The target was a YbaB/EbfC DNA-binding family protein from Catellatospora.

Target sequence: MFGDPEEGYRRVDDWQAAIEARAARARELAQRQSELGATVSVAEGSVTATVDHSGRLTTLKLDDRVRGWSLEKLSRTVIEANDAARQAVRTQLDQLIDEAGLRDAP

Starting minibinder sequence: MSLAEEFIELLKKVDSEAGAIIIFAAFMMKADKASNEELQEKVKELTEGTGGRWVFKFEKEKGNYEYSATRQN

Predicted complex (target, then binder):
């Protein structure tokens, strides 16, 4: 255990650098995940939904022509856009996980 | 019951941003053509009617209307 003292210090520095690199990578991945989101348009652009990384609808953009729609048509179409946007976020998350897993492979 | 009161009662039962935004958008679409000031007054009326539980925002942009809802409590 106590061979070359200078080698012992070098090993500790290497270990500490490896921990710091892993922590920095974890912070980067968390930041990228928090920035995920999707915007999806349906009904020929009449309804556009934006969803954040947690799958919450944050913004709904409606074209003026939807004013003639029934409430039922509006609701169904918004749900369609929301579901598509949530699926897009899930796909982005899967891709992020795959990229991170490939980078962490031994 | 006024139109606003009906929508406020619906908003008391909603538990998601998507539901809140749909109700908000429906309320705004029942307003006839109105100035931006009148539309923003309706946004304030609905937001205040929920006791600040929901904060609604509305923007008009070249034939498009943007709606958002943020839960406060």
């Amino acid at each position: 255990m106590f061979g070359d003292p200078e080698e012992g210090y070098r090993r500790v520095d290497d270990w500490q650098a490896a921990i710091e690199a892993r922590a920095a990578r974890a912070r980067e991945l968390a930041q990228r995940q928090s920035e995920l989101g999707a915007t999806v348009s349906v009904a020929e652009g009449s309804v556009t939904a934006t969803v954040d990384h947690s799958g919450r609808l944050t913004t709904l953009k409606l074209d003026d022509r939807v004013r003639g729609w029934s409430l039922e048509k509006l609701s169904r179409t918004v749900i369609e856009a929301n579901d598509a946007a949530r699926q897009a976020v899930r796909t982005q998350l899967d891709q992020l996980i795959d990229e991170a897993g490939l980078r962490d492979a031994p | 019951m006024s139109l606003a009161e009906e929508f406020i009662e619906l908003l008391k039962k909603v538990d998601s941003e998507a539901g809140a935004i749909i109700i908000f958008a429906a309320f705004m679409m029942k307003a006839d053509k109105a100035s931006n000031e009148e539309l923003q007054e309706k946004v304030k009326e609905l937001t205040e009617g929920t006791g600040g539980r929901w904060v609604f925002k509305f923007e008009k942009e070249k034939g498009n209307y943007e709606y958002s809802a943020t839960r406060q409590n």

Every structure and binding outcome described here was predicted by computation, and none was measured.

Trial 1 made two mutations in the starting binder, G63S and N64I. Gly63, in a loop, had formed a backbone hydrogen bond with target Asp64, and Asn64, in the second strand, had rested against target Lys61. Computed binding went up sharply, and both mutations were carried forward in the best design so far. Ser63 kept the backbone bond and added a hydrogen bond to target Asp63, while Ile64 lay against both Lys61 and Asp63. A hydroxyl suits an acidic partner, and isoleucine favors strands, so either mutation may have contributed.

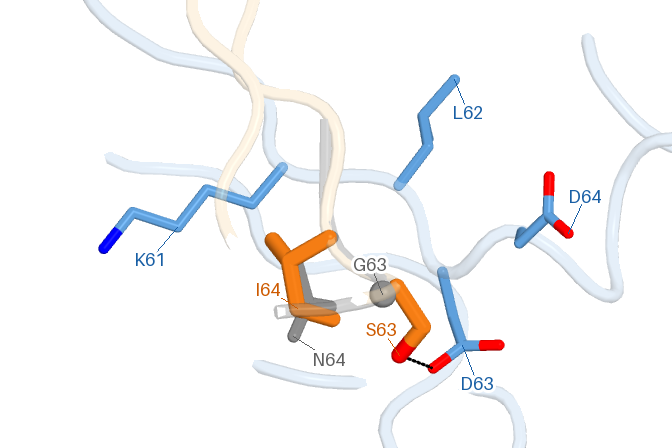
G63S and N64I beside target Lys61, Leu62, Asp63 and Asp64, with old side chains in gray, new ones in orange and target residues in blue. Only one of the repeated predictions is pictured each time, with dashes for its possible hydrogen bonds; the discussion ignores those that don't recur across predictions.

Trial 2 combined E17W and S63H. Glu17, in the binder's second helix, had leaned on target Arg56, and Ser63 had hydrogen-bonded to target Asp63 and Asp64. The pair was predicted to be strongly deleterious relative to the best design so far. No reliable pose emerged, leaving no contacts to interpret, although either bulky ring might have been hard to accommodate.

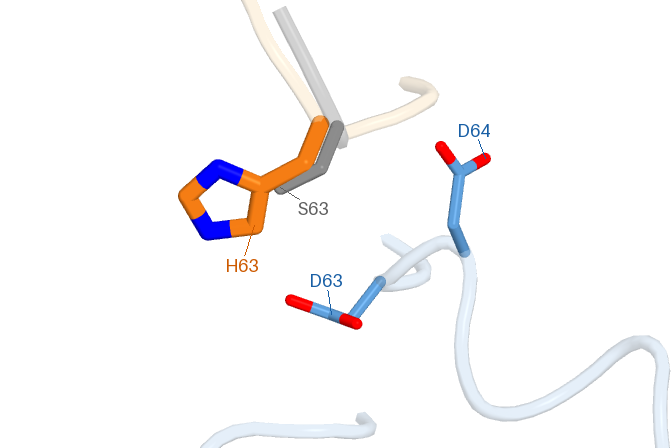
S63H with target Asp63 and Asp64.

Trial 3 introduced E17R and E66V, replacing the glutamate next to target Arg56 and a strand glutamate that lay across target Thr59 and Lys61. Computed binding fell steeply. Arg17 left Arg56 to form a salt bridge with target Asp52 and touch Leu57 and Thr58, while Val66 reached only Lys61. Binder Tyr65 also gained a hydrogen bond to target Arg67. The new bonds may not have made up for the lost packing and the removal of acidic groups near basic target residues.

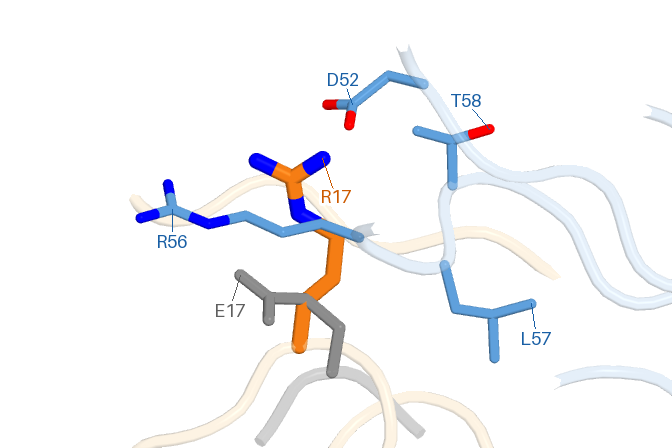
E17R with target Asp52, Arg56, Leu57 and Thr58.

In trial 4, E17L altered the binder's contact with target Arg56, and I64V shortened the side chain covering target Lys61 and Asp63. These mutations were expected to hurt considerably. Leu17 still met Arg56, but Val64 no longer reached Asp63. That loss is a plausible cause, even though binder Ile21 picked up target Thr58 and binder Tyr65 bonded to target Arg67.

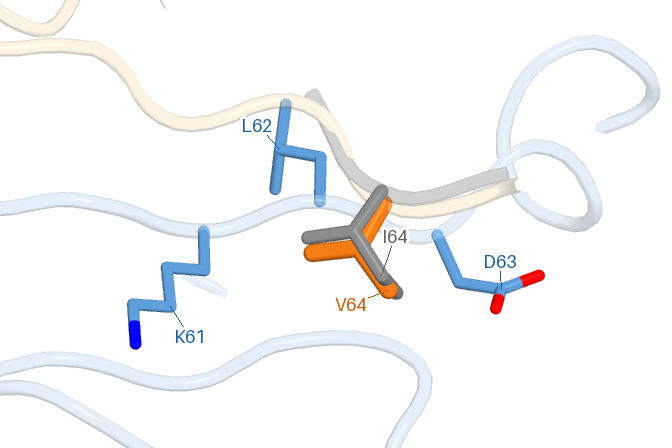
I64V with target Lys61, Leu62 and Asp63.

Trial 5 paired M29H with I64V. Met29, in the binder's second helix, had lain against target Arg67 and hydrogen-bonded to it through the backbone, while Ile64 had spanned target Lys61 and Asp63. The pair was predicted to destabilize the complex greatly. His29 kept the bond and touched target Val66, Arg67, Leu71 and Leu74, whereas Val64 again lost Asp63. The shared valine may explain both this result and the previous one, though a polar ring among hydrophobic residues could also have been costly.

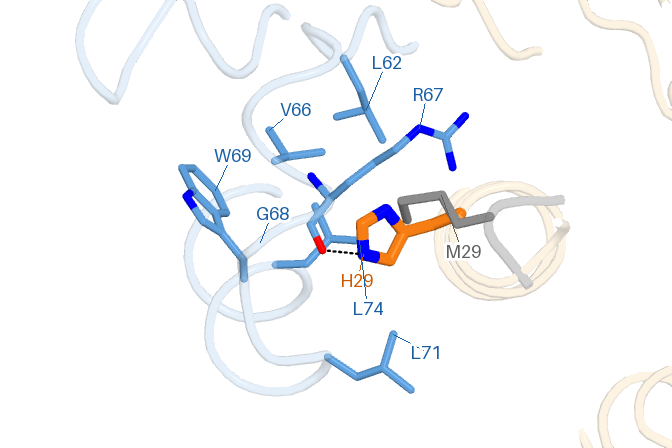
M29H with target Leu62, Val66, Arg67, Gly68, Trp69, Leu71 and Leu74.

Trial 6 tested S63G and E66S. The binder's Ser63 had bonded to target Asp63 and Asp64, and its Glu66 had rested on target Thr59 and Lys61. Computed binding went down. Gly63 retained only the backbone bond to Asp64, and Ser66 merely grazed target Leu60 and Lys61. Both smaller residues gave up side-chain contacts, which probably accounts for the decline.

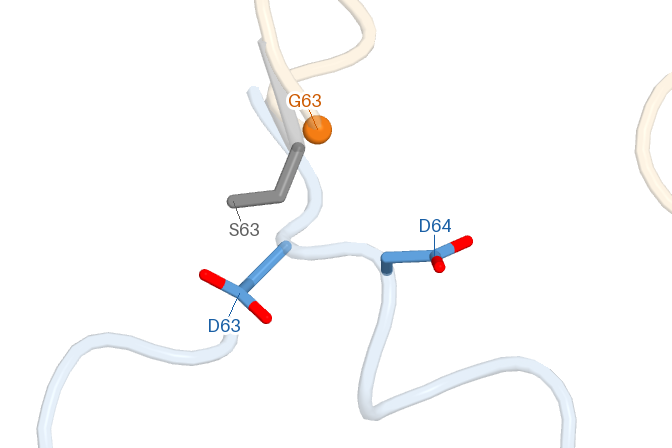
S63G with target Asp63 and Asp64.

Trial 7 brought in M29E, where methionine had engaged target Arg67, and I64L, where isoleucine had covered target Lys61 and Asp63. The combination was predicted to be highly deleterious. Despite its opposite charge, Glu29 hardly contacted Arg67 and lost the backbone bond, while Leu64 kept only Asp63. Binder Asp32 formed a salt bridge with Arg67 and binder Tyr65 hydrogen-bonded to it, but these gains apparently could not replace the original fit.

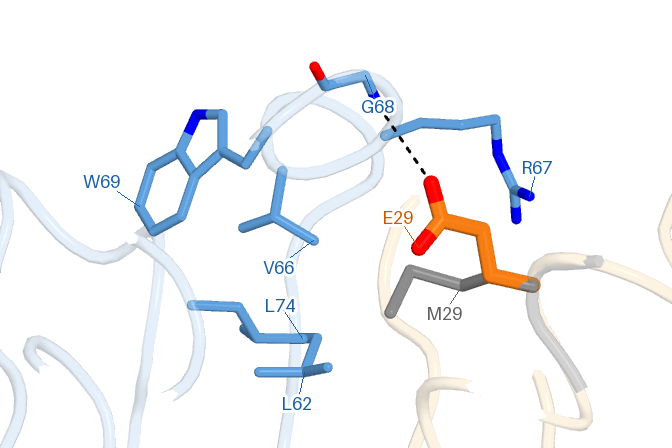
M29E with target Leu62, Val66, Arg67, Gly68, Trp69 and Leu74.

The mutations in trial 8 were E17A and I64K, at the binder residues touching target Arg56 and target Lys61 and Asp63, respectively. Computed binding dropped a long way. Ala17 only brushed target Leu57. Lys64 kept both of isoleucine's partners, formed a salt bridge with Asp63 and hydrogen-bonded to the backbone of target Gly45. The cost may have come from losing Arg56, or from placing a flexible side chain where a rigid, branched one had been.

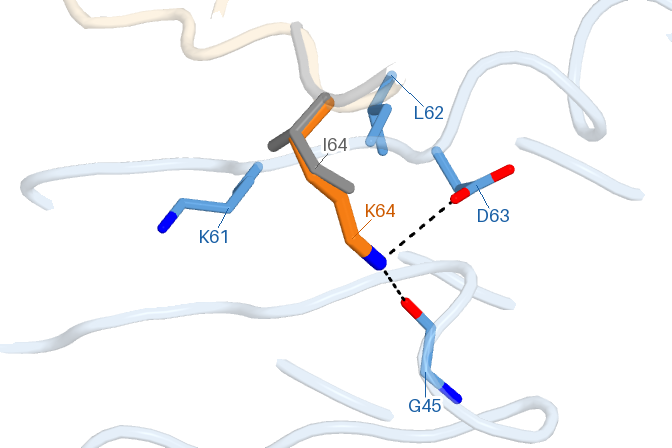
I64K with target Gly45, Lys61, Leu62 and Asp63.

Trial 9 combined A25L and E66P. Ala25, in the binder's second helix, had made faint contact with target Leu62, and Glu66 had lain on target Thr59 and Lys61. The mutations were predicted to destabilize the complex severely, and the binder could not be placed with confidence. Proline lacks a backbone amide hydrogen and may have distorted the strand, while leucine may have crowded the space beside the helix.

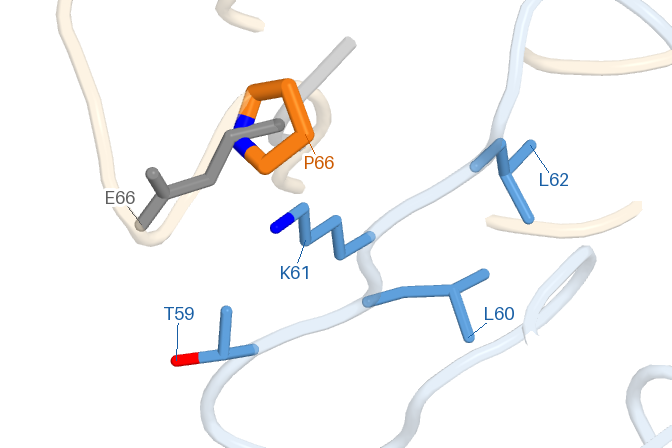
E66P with target Thr59, Leu60, Lys61 and Leu62.

Trial 10 replaced two binder strand tyrosines through Y65K and Y67Q. Tyr65 had paired its backbone with target Leu62 and rested on Asp64, while Tyr67 had paired with target Leu60 and rested on Leu62. This was expected to hurt badly. No dependable pose was found. Swapping both rings for flexible polar chains plausibly removed the packing that supported the strand pairing.

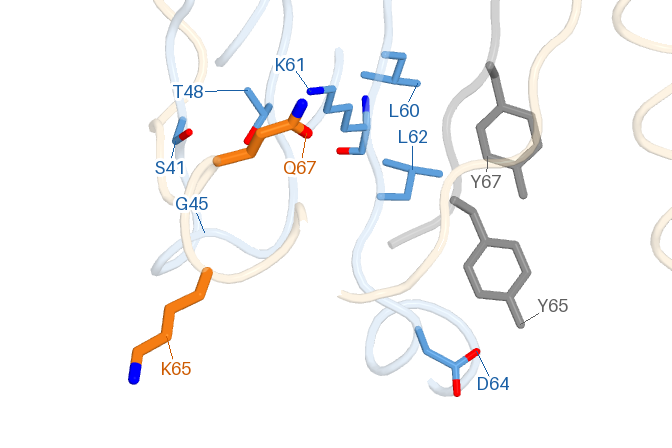
Y65K and Y67Q laid onto the earlier design's pose, with target Ser41, Gly45, Thr48, Leu60, Lys61, Leu62 and Asp64.

Trial 11 made E17I and S68Y. Glu17 had contacted target Arg56, whereas Ser68, in the binder's second strand, had only skimmed target Thr58. A large fall in computed binding followed. Ile17 lost Arg56 and scarcely reached target Leu57, and Tyr68 found no lasting partner on the target. The design thus seems to have surrendered a contact for nothing in return.

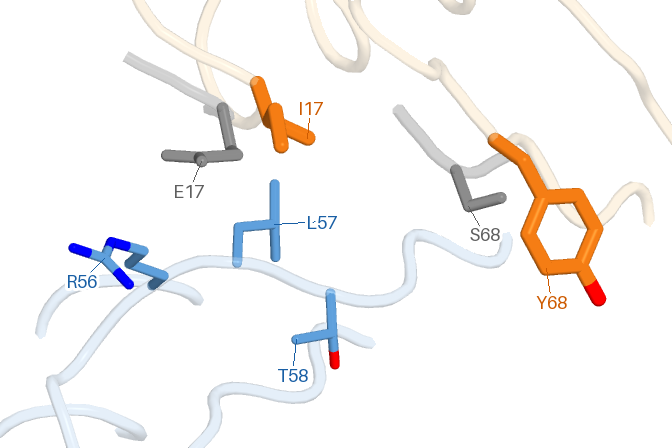
E17I and S68Y with target Arg56, Leu57 and Thr58.

Trial 12 tested E17Y and Y67F. Glu17 had sat against target Arg56, and Tyr67 had bonded to the backbone of target Leu60 with its ring on Leu62. The pair was predicted to be beneficial, and both mutations joined the best design so far. Tyr17 stayed on Arg56, while Phe67 kept the backbone bond and nestled against both leucines. Binder Tyr65 also hydrogen-bonded to target Arg67, though weaker-scoring variants had shown that bond too. Removing the hydroxyl at position 67 probably suited the hydrophobic patch, and tyrosine can lie favorably along arginine, but neither mutation was tested alone.

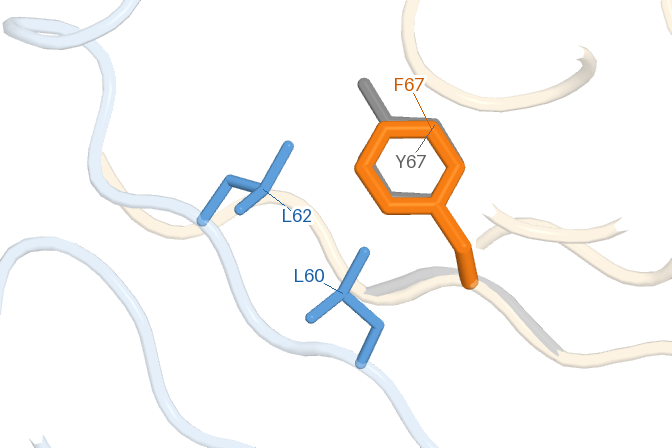
Y67F with target Leu60 and Leu62.

Trial 13 applied K30Q and F67I to this updated binder. Lys30, in the second helix, had no persistent target contact, while Phe67 had covered target Leu60 and Leu62. Computed binding declined. Gln30 just grazed target Arg67, and Ile67 kept the backbone bond but lost the packing on both leucines. Binder Ser63 also lost its bond to target Asp63, although binder Met29 and Tyr65 gained contacts with target Val66 and Leu62, respectively. Isoleucine was probably too small to replace the ring.

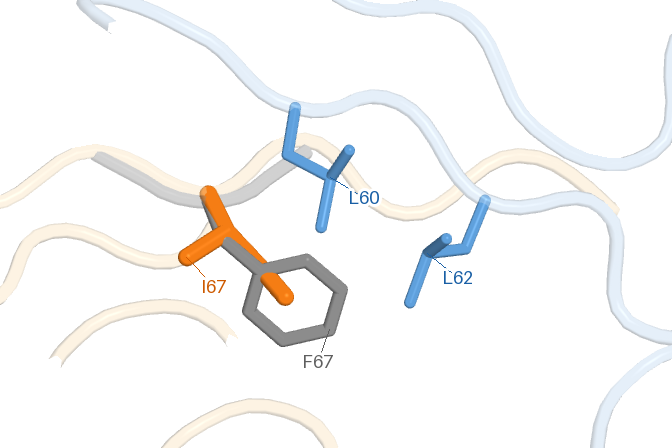
F67I with target Leu60 and Leu62.

Trial 14 introduced S63E and Y65R. Ser63 had bonded to target Asp63 and Asp64, and Tyr65 had hydrogen-bonded to target Asp64 and Arg67 as well as the Leu62 backbone. The mutations were predicted to destabilize the complex markedly. The backbone bonds survived and Arg65 formed a salt bridge with Asp64. However, Glu63 sat near both aspartates, while Arg65 and binder Lys60 lay close to target Arg67. Repulsion between like charges probably outweighed the gain.

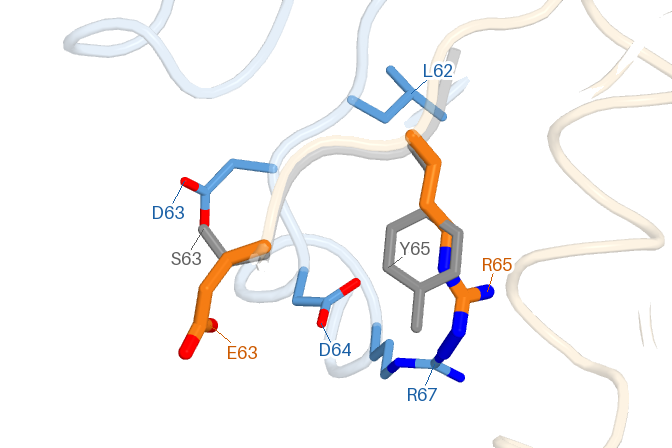
Y65R and S63E with target Leu62, Asp63, Asp64 and Arg67.

Trial 15 paired A31I with S68K. Ala31, in a binder loop, had made a backbone hydrogen bond to target Arg67, and Ser68 had lightly touched target Thr58. The pair was predicted to be roughly neutral and was not kept. Ile31 preserved the bond, which does not directly involve its side chain, and Lys68 settled against target Thr59 with no evident benefit.

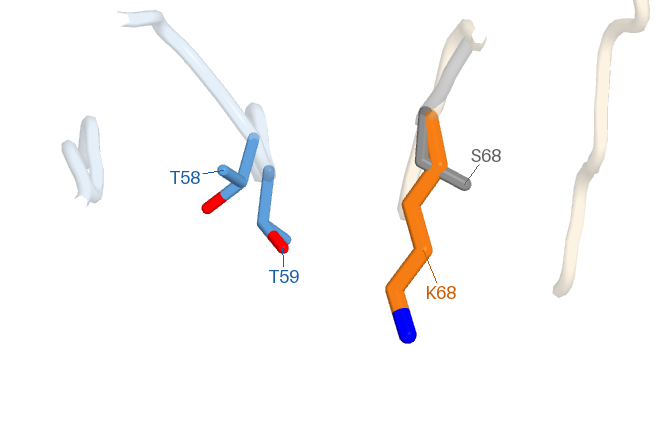
S68K with target Thr58 and Thr59.

In trial 16, M29Q replaced the binder methionine on target Arg67, and E66M replaced the glutamate on target Thr59 and Lys61. Computed binding went down drastically. With no trustworthy pose, the contacts offer no explanation. Both mutations roughly preserved size while changing polarity, which hints that chemistry mattered at one or both sites.

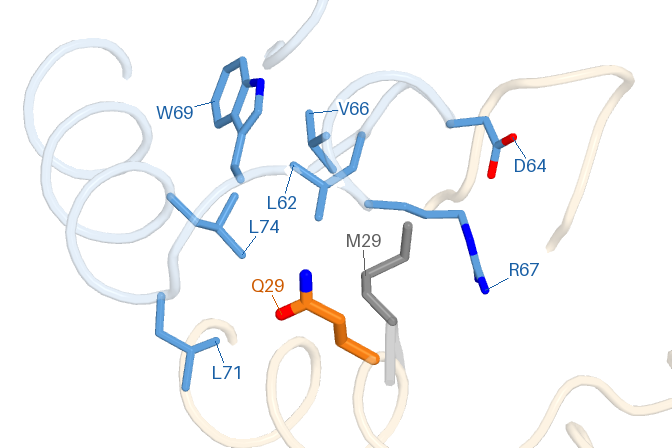
M29Q with target Leu62, Asp64, Val66, Arg67, Trp69, Leu71 and Leu74.

Trial 17 combined A31Q and F67Y. The backbone of Ala31 had bonded to target Arg67, and Phe67 had lain on target Leu60 and Leu62. The pair was expected to hurt a great deal. Gln31 lost the bond and only brushed target Leu71, while the Tyr67 ring contacted Leu62 alone. The whole binder shifted: Tyr17 left target Arg56 and Ile21 left target Leu57 and Leu60, as binder Glu6 met target Glu72 and binder Leu10 met target Val78 and Ile79. The restored hydroxyl may have contributed, but earlier designs had accommodated Tyr67, so Gln31 or the neighboring Tyr17 may also have played a part.

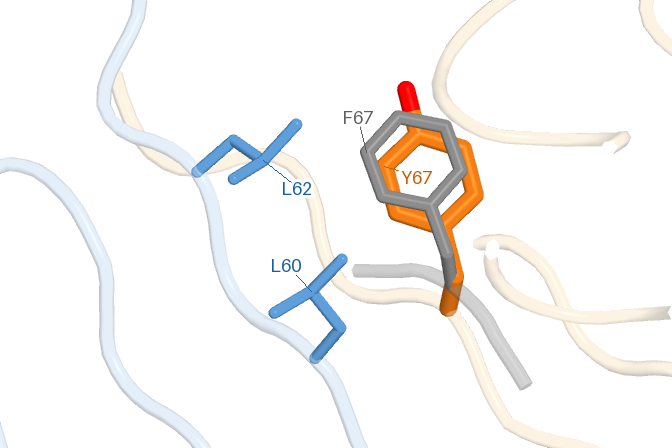
F67Y with target Leu60 and Leu62.

Trial 18 made M29N and Y65W. Met29 had engaged target Arg67, and Tyr65 had hydrogen-bonded to target Leu62, Asp64 and Arg67. The mutations were predicted to be deleterious. Asn29 kept methionine's contacts, and Trp65 retained the bonds to Leu62 and Asp64 but lay against Arg67 without bonding to it. Binder Lys60 gained a salt bridge with Asp64, which binder Ser63 now also packed against. With so little lost, the contacts do not clearly explain the decline.

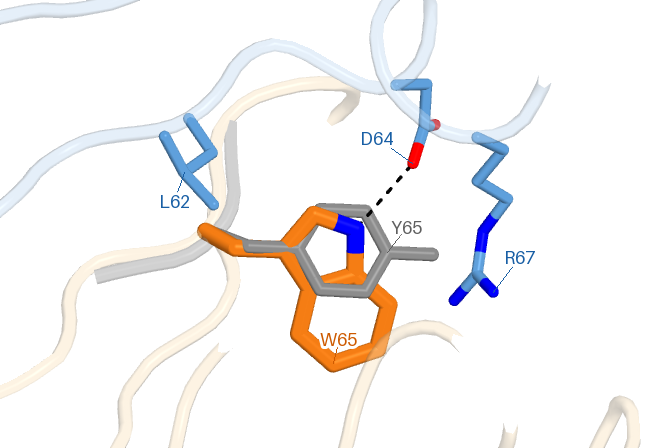
Y65W with target Leu62, Asp64 and Arg67.

The best design overall came from trial 12 and carried E17Y, G63S, N64I and Y67F. Its computed binding was far above that of the starting binder, and its interface was predicted with confidence.

Final sequence: MSLAEEFIELLKKVDSYAGAIIIFAAFMMKADKASNEELQEKVKELTEGTGGRWVFKFEKEKSIYEFSATRQN

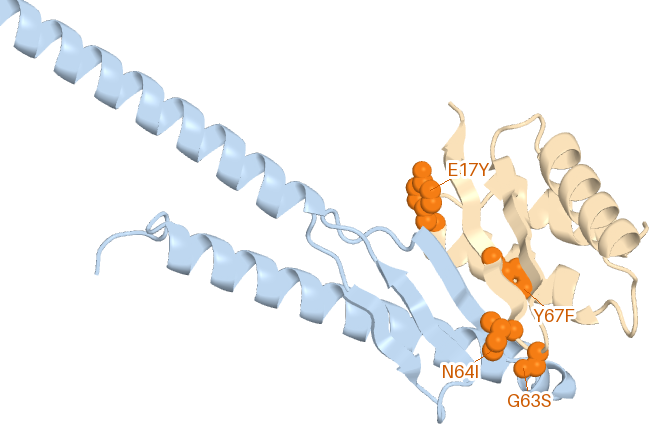
The whole final complex, with the target in pale blue, the binder in pale orange and side chains that differ from the start as orange spheres.

The predictions favored a binder that paired its backbone with target Leu60, Leu62 and Asp64 through positions 67, 65 and 63. Along this stretch, they favored a small hydrogen-bonding serine at 63 for target Asp63, a branched isoleucine at 64 spanning target Lys61 and Asp63, and a tyrosine at 65 bonding to target Asp64 and Arg67. Glutamate at 66 lay over target Thr59 and Lys61, and a nonpolar phenylalanine ring at 67 covered the two leucines.

On the binder's helix, the favored arrangement placed Tyr17 on target Arg56, hydrophobic Ile21 on target Leu57 and Leu60, and Ile22 on target Ser75 and Val78. Met29 rested on target Arg67, which also bonded to the binder backbone at 29 and 31. Positions 21 and 22 were never varied, and mutations always came in pairs, so individual preferences remain inferences.

The predictions argued against like charges beside target Asp63, Asp64 or Arg67, proline in the pairing strand, loss of the rings at 65 and 67, polar replacements for Met29, and side chains too short to keep their packing. New salt bridges did not rescue any variant in which they appeared, so the predictions favored preserving strand pairing and close fit over adding charge pairs.